Tuning a minibinder against an SH3 domain-containing protein

Let's begin with the surface the binder covered. On our target, an SH3 domain-containing protein from Ktedonobacterales, it took in a loop bearing a tyrosine among glutamates, strands offering histidine, aspartate, valine and methionine, and polar loop residues nearby. The binder, 64 residues long, met it with two helices.

Here is the target sequence: MNRPQADPRRTCHVTKDYQASSPDPISVEAYESFAVSEKRSAWEDNPAWIWVWCTDQRGKSGWMPKNIIHMDADTKVGMTSSAYNAIELTVTVGQKLTIEHEESGWYWCYDQLGNHGWVPISHVLILS

And here is the starting binder: MKPALSDEEFKRFLEMMAKTIQKAIEKNNLGSPDASEAGRKTLALILKLSLFFYEEELARRAAQ

Predicted starting complex, target first:
């Protein structure tokens, strides 16, 4: 096979319960515009893990990682080059998850039922 | 760093940008001479961001 393979997906198990905060948060497609507020949060007080409160064209809001938002300086309009959904997973201790990628202190995961969502990195342990 | 989009992905990218611009025009009634300044500024920002992503993609395609 001459193409690079996708990285093997890591698995993890949940070490601390997490309850998803919103059932229908912001969800944008690549290159869809969204409103960017001035509200910021540093996940776990880490200045590299900045999240920005944004609102999509449906009027639904949620946290988006600053790292993926492109906006002109101090504007209220943003765009991203990849689709983004702020949905979180509700998980319980001992549950196994598959990690697809990581961003600003969270993993985008799926469970064994195929549900996708964000889970804090601090709430899981990687199974090597 | 990022690979260039395939021809099909590039077409979809252009279609998505057109859709974003169309939604902004409709939402803010921007075909009217009476459209608000805030609405026109919103469209200008969307066009600027769209152009930024378009030019970045052209650069990636040229590098391949």
């Amino acid at each position: 096979m001459n193409r690079p393979q996708a990285d093997p997906r890591r698995t993890c198990h949940v070490t601390k319960d997490y309850q998803a905060s919103s059932p229908d948060p912001i969800s944008v497609e690549a290159y869809e515009s969204f409103a960017v507020s001035e509200k910021r949060s540093a996940w776990e007080d880490n200045p590299a893990w900045i999240w920005v409160w944004c609102t999509d064209q449906r009027g639904k809001s949620g946290w988006m990682p600053k790292n993926i938002i492109h906006m002109d300086a101090d504007t209220k309009v943003g765009m991203t080059s990849s689709a983004y959904n702020a949905i979180e997973l509700t998980v319980t201790v001992g549950q196994k998850l598959t990690i697809e990628h990581e961003e600003s202190g969270w993993y985008w995961c799926y469970d064994q039922l195929g549900n996708h969502g964000w889970v804090p990195i601090s709430h899981v342990l990687i199974l090597s | 760093m990022k690979p260039a989009l395939s021809d099909e992905e590039f077409k979809r990218f252009l279609e998505m940008m057109a859709k974003t611009i169309q939604k902004a025009i409709e939402k803010n009634n921007l075909g009217s001479p009476d459209a608000s300044e805030a609405g026109r500024k919103t469209l200008a920002l969307i066009l600027k961001l769209s152009l930024f992503f378009y030019e970045e993609e052209l650069a990636r395609r040229a590098a391949q």

Every structure and verdict that follows came from computation, with no affinity measured. Each trial made one or more mutations in the best design so far, which I'll call the template.

1. With Phe53Ala in place, the binder was predicted to underperform the template. Phe53, on the binder's second helix, had rested against the target's Tyr31, His70, Met79 and Ser81, spanning loops and strands. The alanine variant could not be placed reliably on the target. Presumably a methyl group left too much of that shared surface uncovered, and the starting design remained the template.

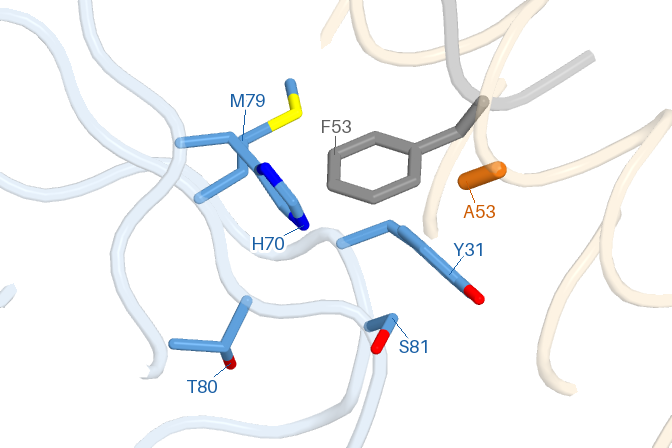
Phe53Ala, with the old side chain in gray, the new one in orange, and target residues including Tyr31, His70 and Met79 in blue. Dashes in these pictures mark polar contacts in a single prediction; only those that persist from model to model count as bonds in the text.

2. Once Thr20Trp was introduced, the design became a weaker binder in the prediction. Thr20, on the binder's first helix, had hydrogen-bonded to the backbone of target Tyr31. With tryptophan, no dependable binding arrangement emerged. A likely reading is that the large, rigid indole could not fit so close to the target's loop. Threonine stayed.

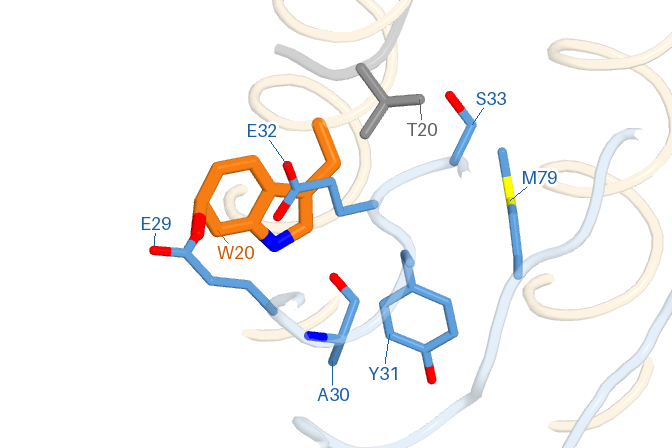
Thr20Trp beside the target's loop from Glu29 to Ser33 and its Met79.

3. Next came Leu49Ile with Phe52Lys, and the predicted call was no real change in binding. Both sat on the second helix. Isoleucine kept leucine's contacts with the target's His70, Met71 and Met79 but gave up Val77 and Gly78. Lysine found no lasting partner where phenylalanine had leaned on target His70, and binder Met16 lost touch with target Glu29. Those lost contacts seemed dispensable in this combination, but the template stood.

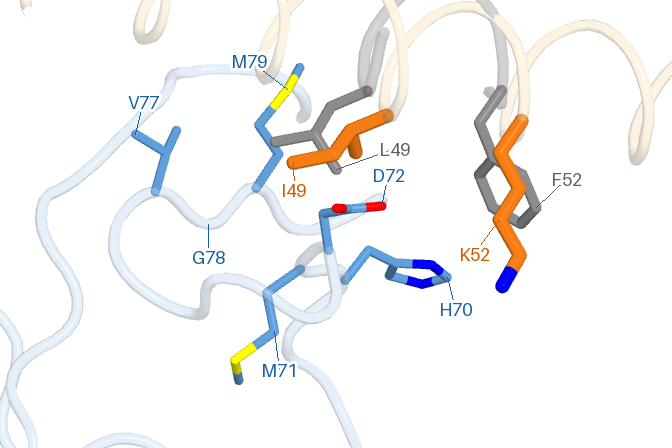
Leu49Ile and Phe52Lys with target residues including His70, Met71, Val77 and Met79.

4. The Leu49Met and Phe53Leu variant's modelled grip on the target was looser than before. Binder Leu49 had lain across the target's strands around His70 and Met79, a surface Phe53 shared while also reaching target Tyr31. The variant's position was too uncertain to read new contacts from. This trial alone could not divide the blame, and neither mutation was kept.

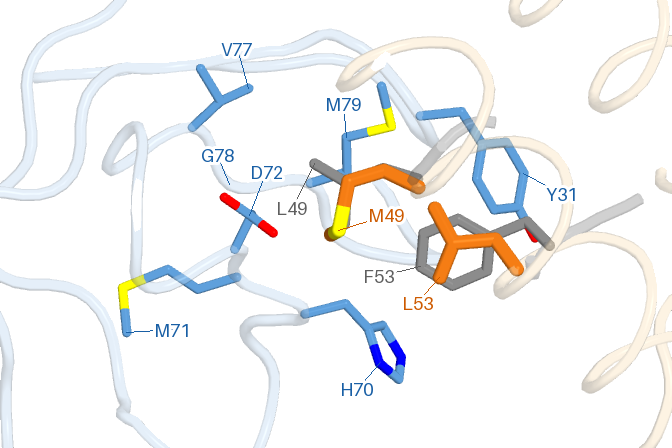
Leu49Met and Phe53Leu near the target's Tyr31, His70, Val77 and Met79.

5. With Phe13Tyr in place, the binder appeared in the calculation to fall short of the template. Phe13, on the first helix, had pressed against target Tyr31, whereas the variant had no convincing placement. Tyrosine adds only a hydroxyl, so I would infer that this spot had little tolerance for a longer ring system or a polar tip. The mutation was dropped.

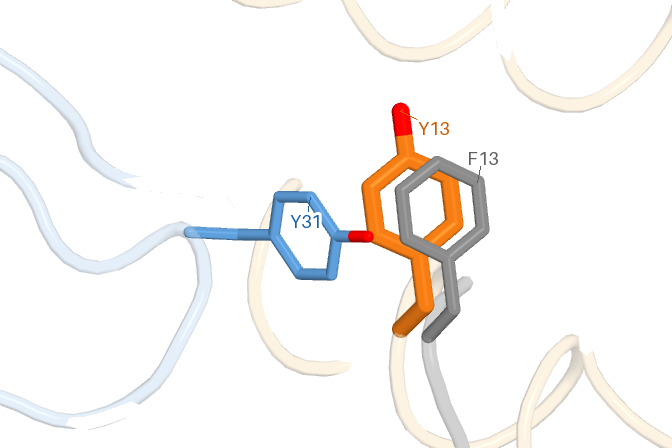
Phe13Tyr next to the target's Tyr31.

6. Once Phe53Leu was introduced by itself, predicted binding became weaker. The ring had touched the target's Tyr31, His70, Met79 and Ser81, and with leucine the complex could not be modelled with confidence. So this mutation could do harm without Leu49Met. Leucine is hydrophobic too, which suggests that the size or flatness of the ring also mattered. The template was unchanged.

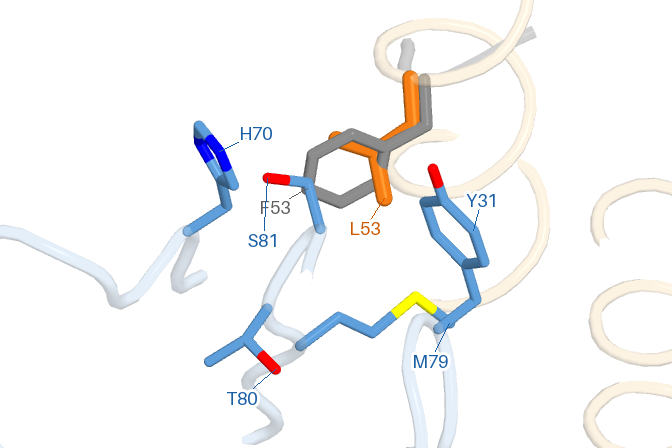
Phe53Leu among the target's Tyr31, His70, Met79, Thr80 and Ser81.

7. For Met16Arg, the predicted call was essentially no effect on binding. On the first helix, methionine had lain against target Glu29, while arginine settled against the target's Ala30 and Tyr31. You might have expected a salt bridge with that acidic loop, but none appeared. One contact seemed to have been traded for others of similar worth, and methionine stayed.

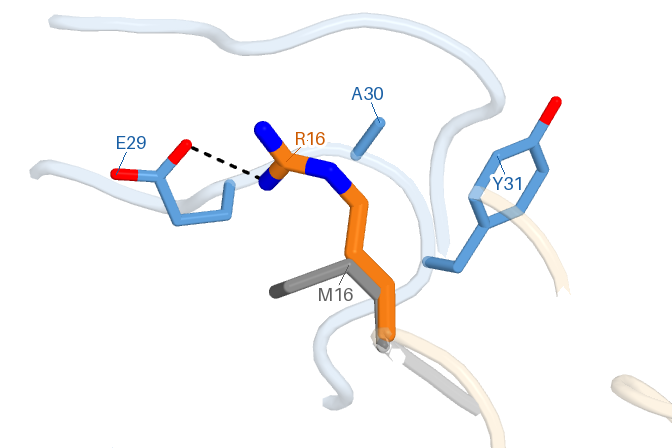
Met16Arg alongside the target's Glu29, Ala30 and Tyr31.

8. The Phe53Tyr variant's computed grip was about as tight as before. Tyrosine preserved the contacts with the target's Tyr31, His70, Met79 and Ser81, and also reached Thr80. Set beside alanine and leucine, this pointed to the aromatic ring as the useful feature. The hydroxyl brought no evident advantage, so the template kept phenylalanine.

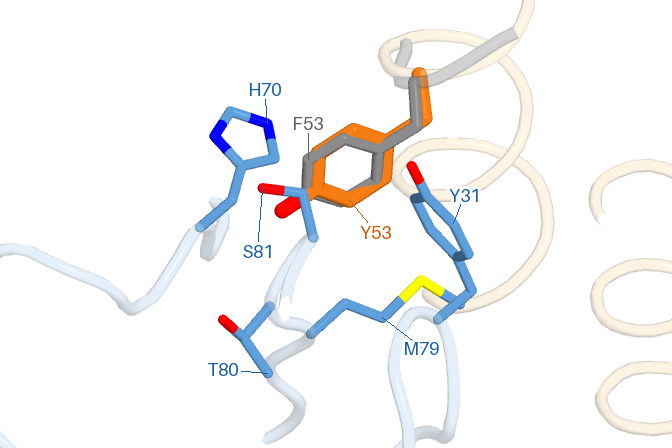
Phe53Tyr with the target's Tyr31, His70, Met79, Thr80 and Ser81.

9. With Phe13Met in place, the binder was predicted to outbind the template by a wide margin. Methionine met target Tyr31, just as phenylalanine had, and binder Thr20 gained a contact with target Glu32. That modest difference hardly explains so large an effect. Perhaps a slim, flexible chain let the first helix settle against the loop better than either aromatic ring had. This variant became the template.

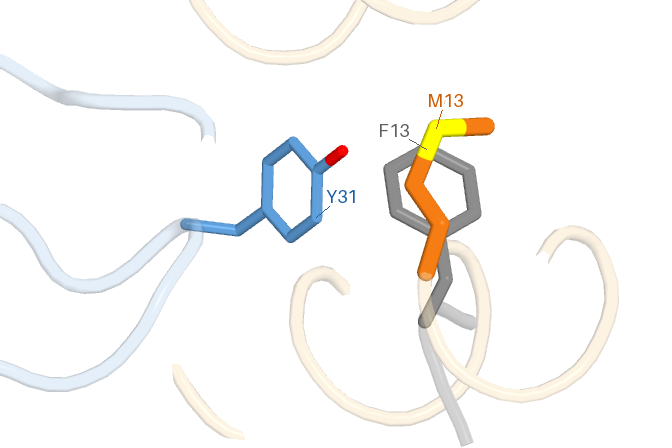
Phe13Met next to the target's Tyr31.

10. Once Thr42Glu and Leu49Ser were introduced on the second helix, the design became a tighter binder in the model. Thr42 had had no consistent partner, and glutamate only grazed the target's Gln57 and Val77. Serine gave up much of leucine's spread over the strands, but stayed against target Met79 and formed a hydrogen bond to target His70. That bond may have repaid the lost nonpolar contact, although neither mutation was tested alone. Both entered the template.

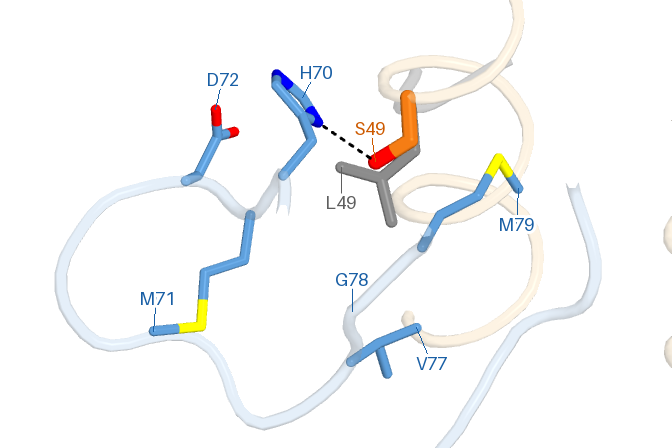
Leu49Ser facing target residues including His70, Val77 and Met79.

11. Then came Phe53Gln, and the predicted call was sharply reduced binding. In this template the ring had covered the target's Tyr31, His70, Met79, Thr80 and Ser81. With glutamine, the binder found no trustworthy position. A flexible, polar amide was probably a poor substitute for a broad aromatic face, and Phe53 remained.

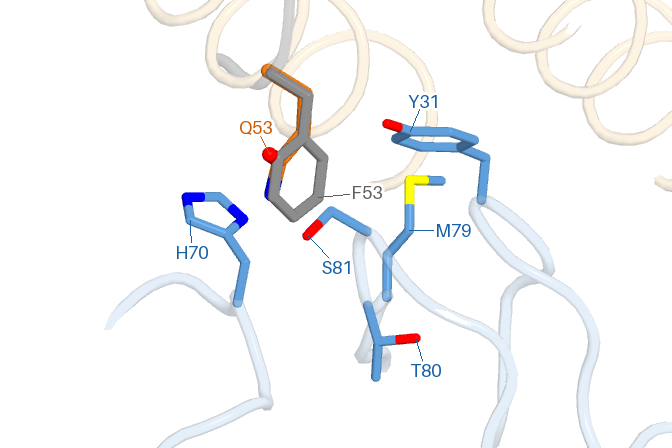
Phe53Gln, overlaid on the template's pose, with the target's Tyr31, His70 and Met79.

12. The Ile46Pro variant's predicted grip was far looser than before. Ile46 had sat against target Ser33, and the variant gave no reliable picture of the complex. Proline lacks the backbone amide hydrogen that a helix relies on, so it may have distorted the second helix as well as removing the isoleucine contact. It was not carried forward.

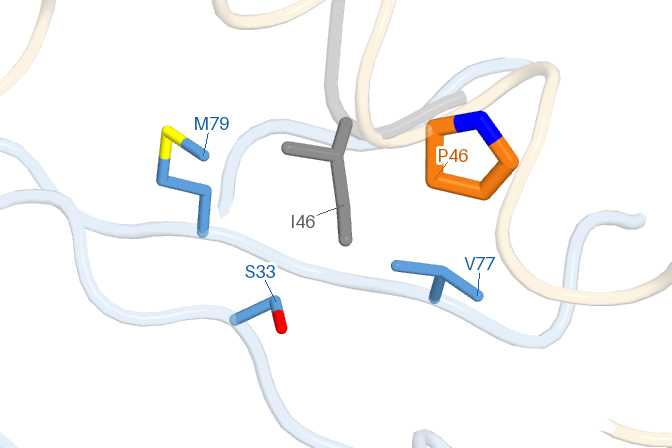
Ile46Pro, superimposed on the template's pose, near the target's Ser33, Val77 and Met79.

13. With Leu5Met and Phe52Tyr in place, the binder appeared to match the template in predicted affinity. In the binder's opening loop, methionine merely brushed target Tyr31, as leucine had. On the second helix, tyrosine took over phenylalanine's contact with target His70. Both were conservative swaps that kept the same partners, which may be why little changed. Neither was adopted.

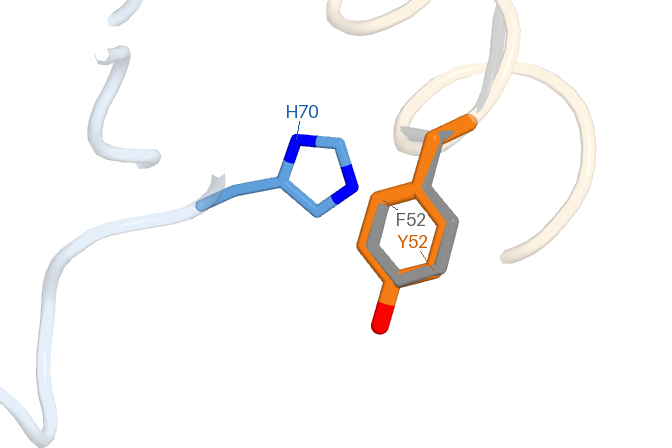
Phe52Tyr beside the target's His70.

14. Once Thr20Gln and Leu45His were introduced, modelled binding became neither clearly tighter nor weaker. Glutamine stayed against target Glu32 and exchanged threonine's hydrogen bond to the Tyr31 backbone for bonds to the target's Gln57 and Ser33, including the serine's backbone. Histidine kept leucine's contacts with the target's Thr75 and Val77, reached Asp72 and hydrogen-bonded to Thr75. Binder Met16 also met target Glu32, and binder Lys23 bonded to target Gln57. Polar groups must shed water to pair up, a cost that may have cancelled these gains. The template held.

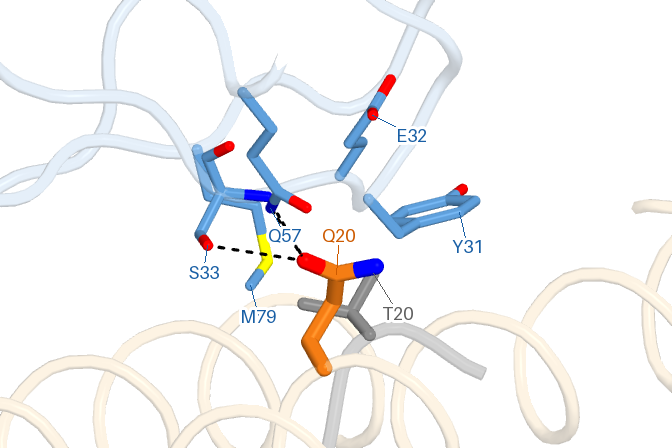
Thr20Gln with target residues including Tyr31, Glu32, Ser33 and Gln57.

15. Phe53Leu came up again, now on the current template, and the predicted call was greatly reduced binding. This time the contacts could be read: leucine still touched the target's Tyr31 and Met79, but no longer His70, Thr80 or Ser81. That supported the idea that it took an aromatic ring to span the whole patch. Phenylalanine was retained.

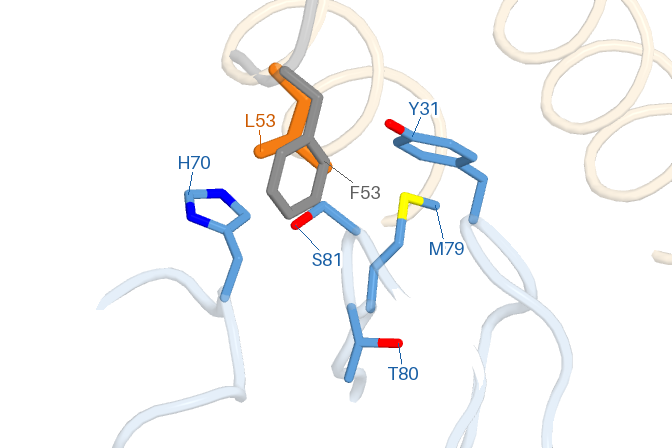
Phe53Leu shown with the target's Tyr31, His70, Met79, Thr80 and Ser81.

16. The Leu45Ala variant's computed grip was tighter than before. On the second helix, leucine had contacted the target's Thr75 and Val77, and alanine kept both while adding Asp72. Elsewhere, binder Lys41 gained a salt bridge with target Asp74, and binder Thr20 lost contact with target Ser33. Possibly the small, helix-friendly side chain allowed a closer approach than leucine or histidine did. This variant became the template.

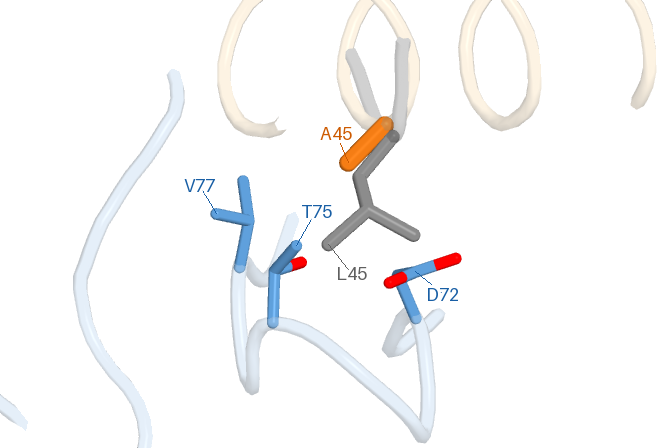
Leu45Ala facing the target's Asp72, Thr75 and Val77.

17. With Glu42Gln and Phe52Asp in place, the binder was predicted to fall far below the template. Glu42 had only skimmed target Val77, while Phe52 had rested on target His70. The variant had no credible docked arrangement. Variants carrying lysine or tyrosine at binder position 52 had been tolerated, so one suspect is a negative charge near target Asp72, but the two mutations were never separated. Neither was kept.

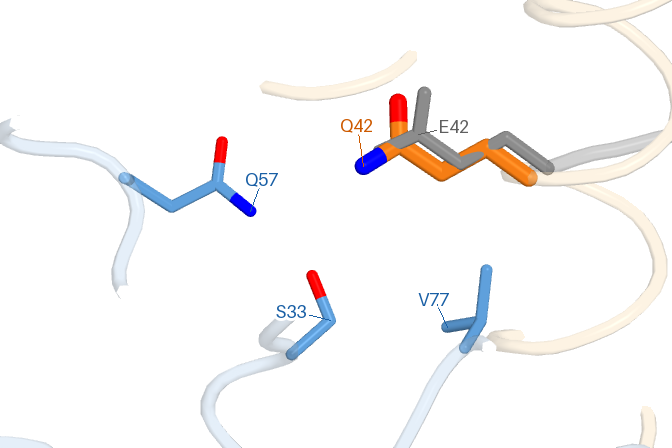
Glu42Gln, laid over the template's pose, with the target's Ser33, Gln57 and Val77.

The best design overall was therefore the one from trial 16, carrying Phe13Met, Thr42Glu, Leu45Ala and Leu49Ser. It was predicted to bind far better than the start, and its interface was modelled with confidence.

Here is its sequence: MKPALSDEEFKRMLEMMAKTIQKAIEKNNLGSPDASEAGRKELAAILKSSLFFYEEELARRAAQ

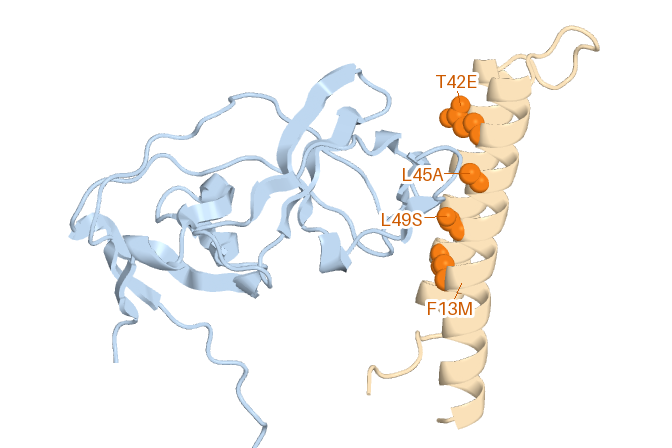
The whole final complex, with the target in pale blue, the binder in pale orange, and the side chains that differ from the start as orange spheres.

So what did this target want from a binder? The predictions most consistently favored an aromatic ring at binder position 53, either phenylalanine or tyrosine, spanning the target's Tyr31, His70 and Met79 through Ser81. On the first helix, they preferred flexible methionine at position 13, which joined Met16 and Met17 around target Tyr31. A modest polar side chain suited position 20, where it could hydrogen-bond to the backbone of the target's loop.

On the second helix, they favored a small alanine at 45, isoleucine at 46 against target Ser33, and serine at 49 bonding to target His70, though that serine was only ever an improvement in company with Glu42. Binder Lys41 and Lys48 paired with the target's Asp74 and Asp72, and binder Lys27 bonded to target Gln57, but these lysines were never varied.

The predictions argued against alanine, leucine or glutamine at binder position 53, tyrosine at 13, tryptophan at 20, proline at 46, and the pairing of Gln42 with Asp52. They also suggested putting the fit of each side chain ahead of simply adding hydrogen bonds.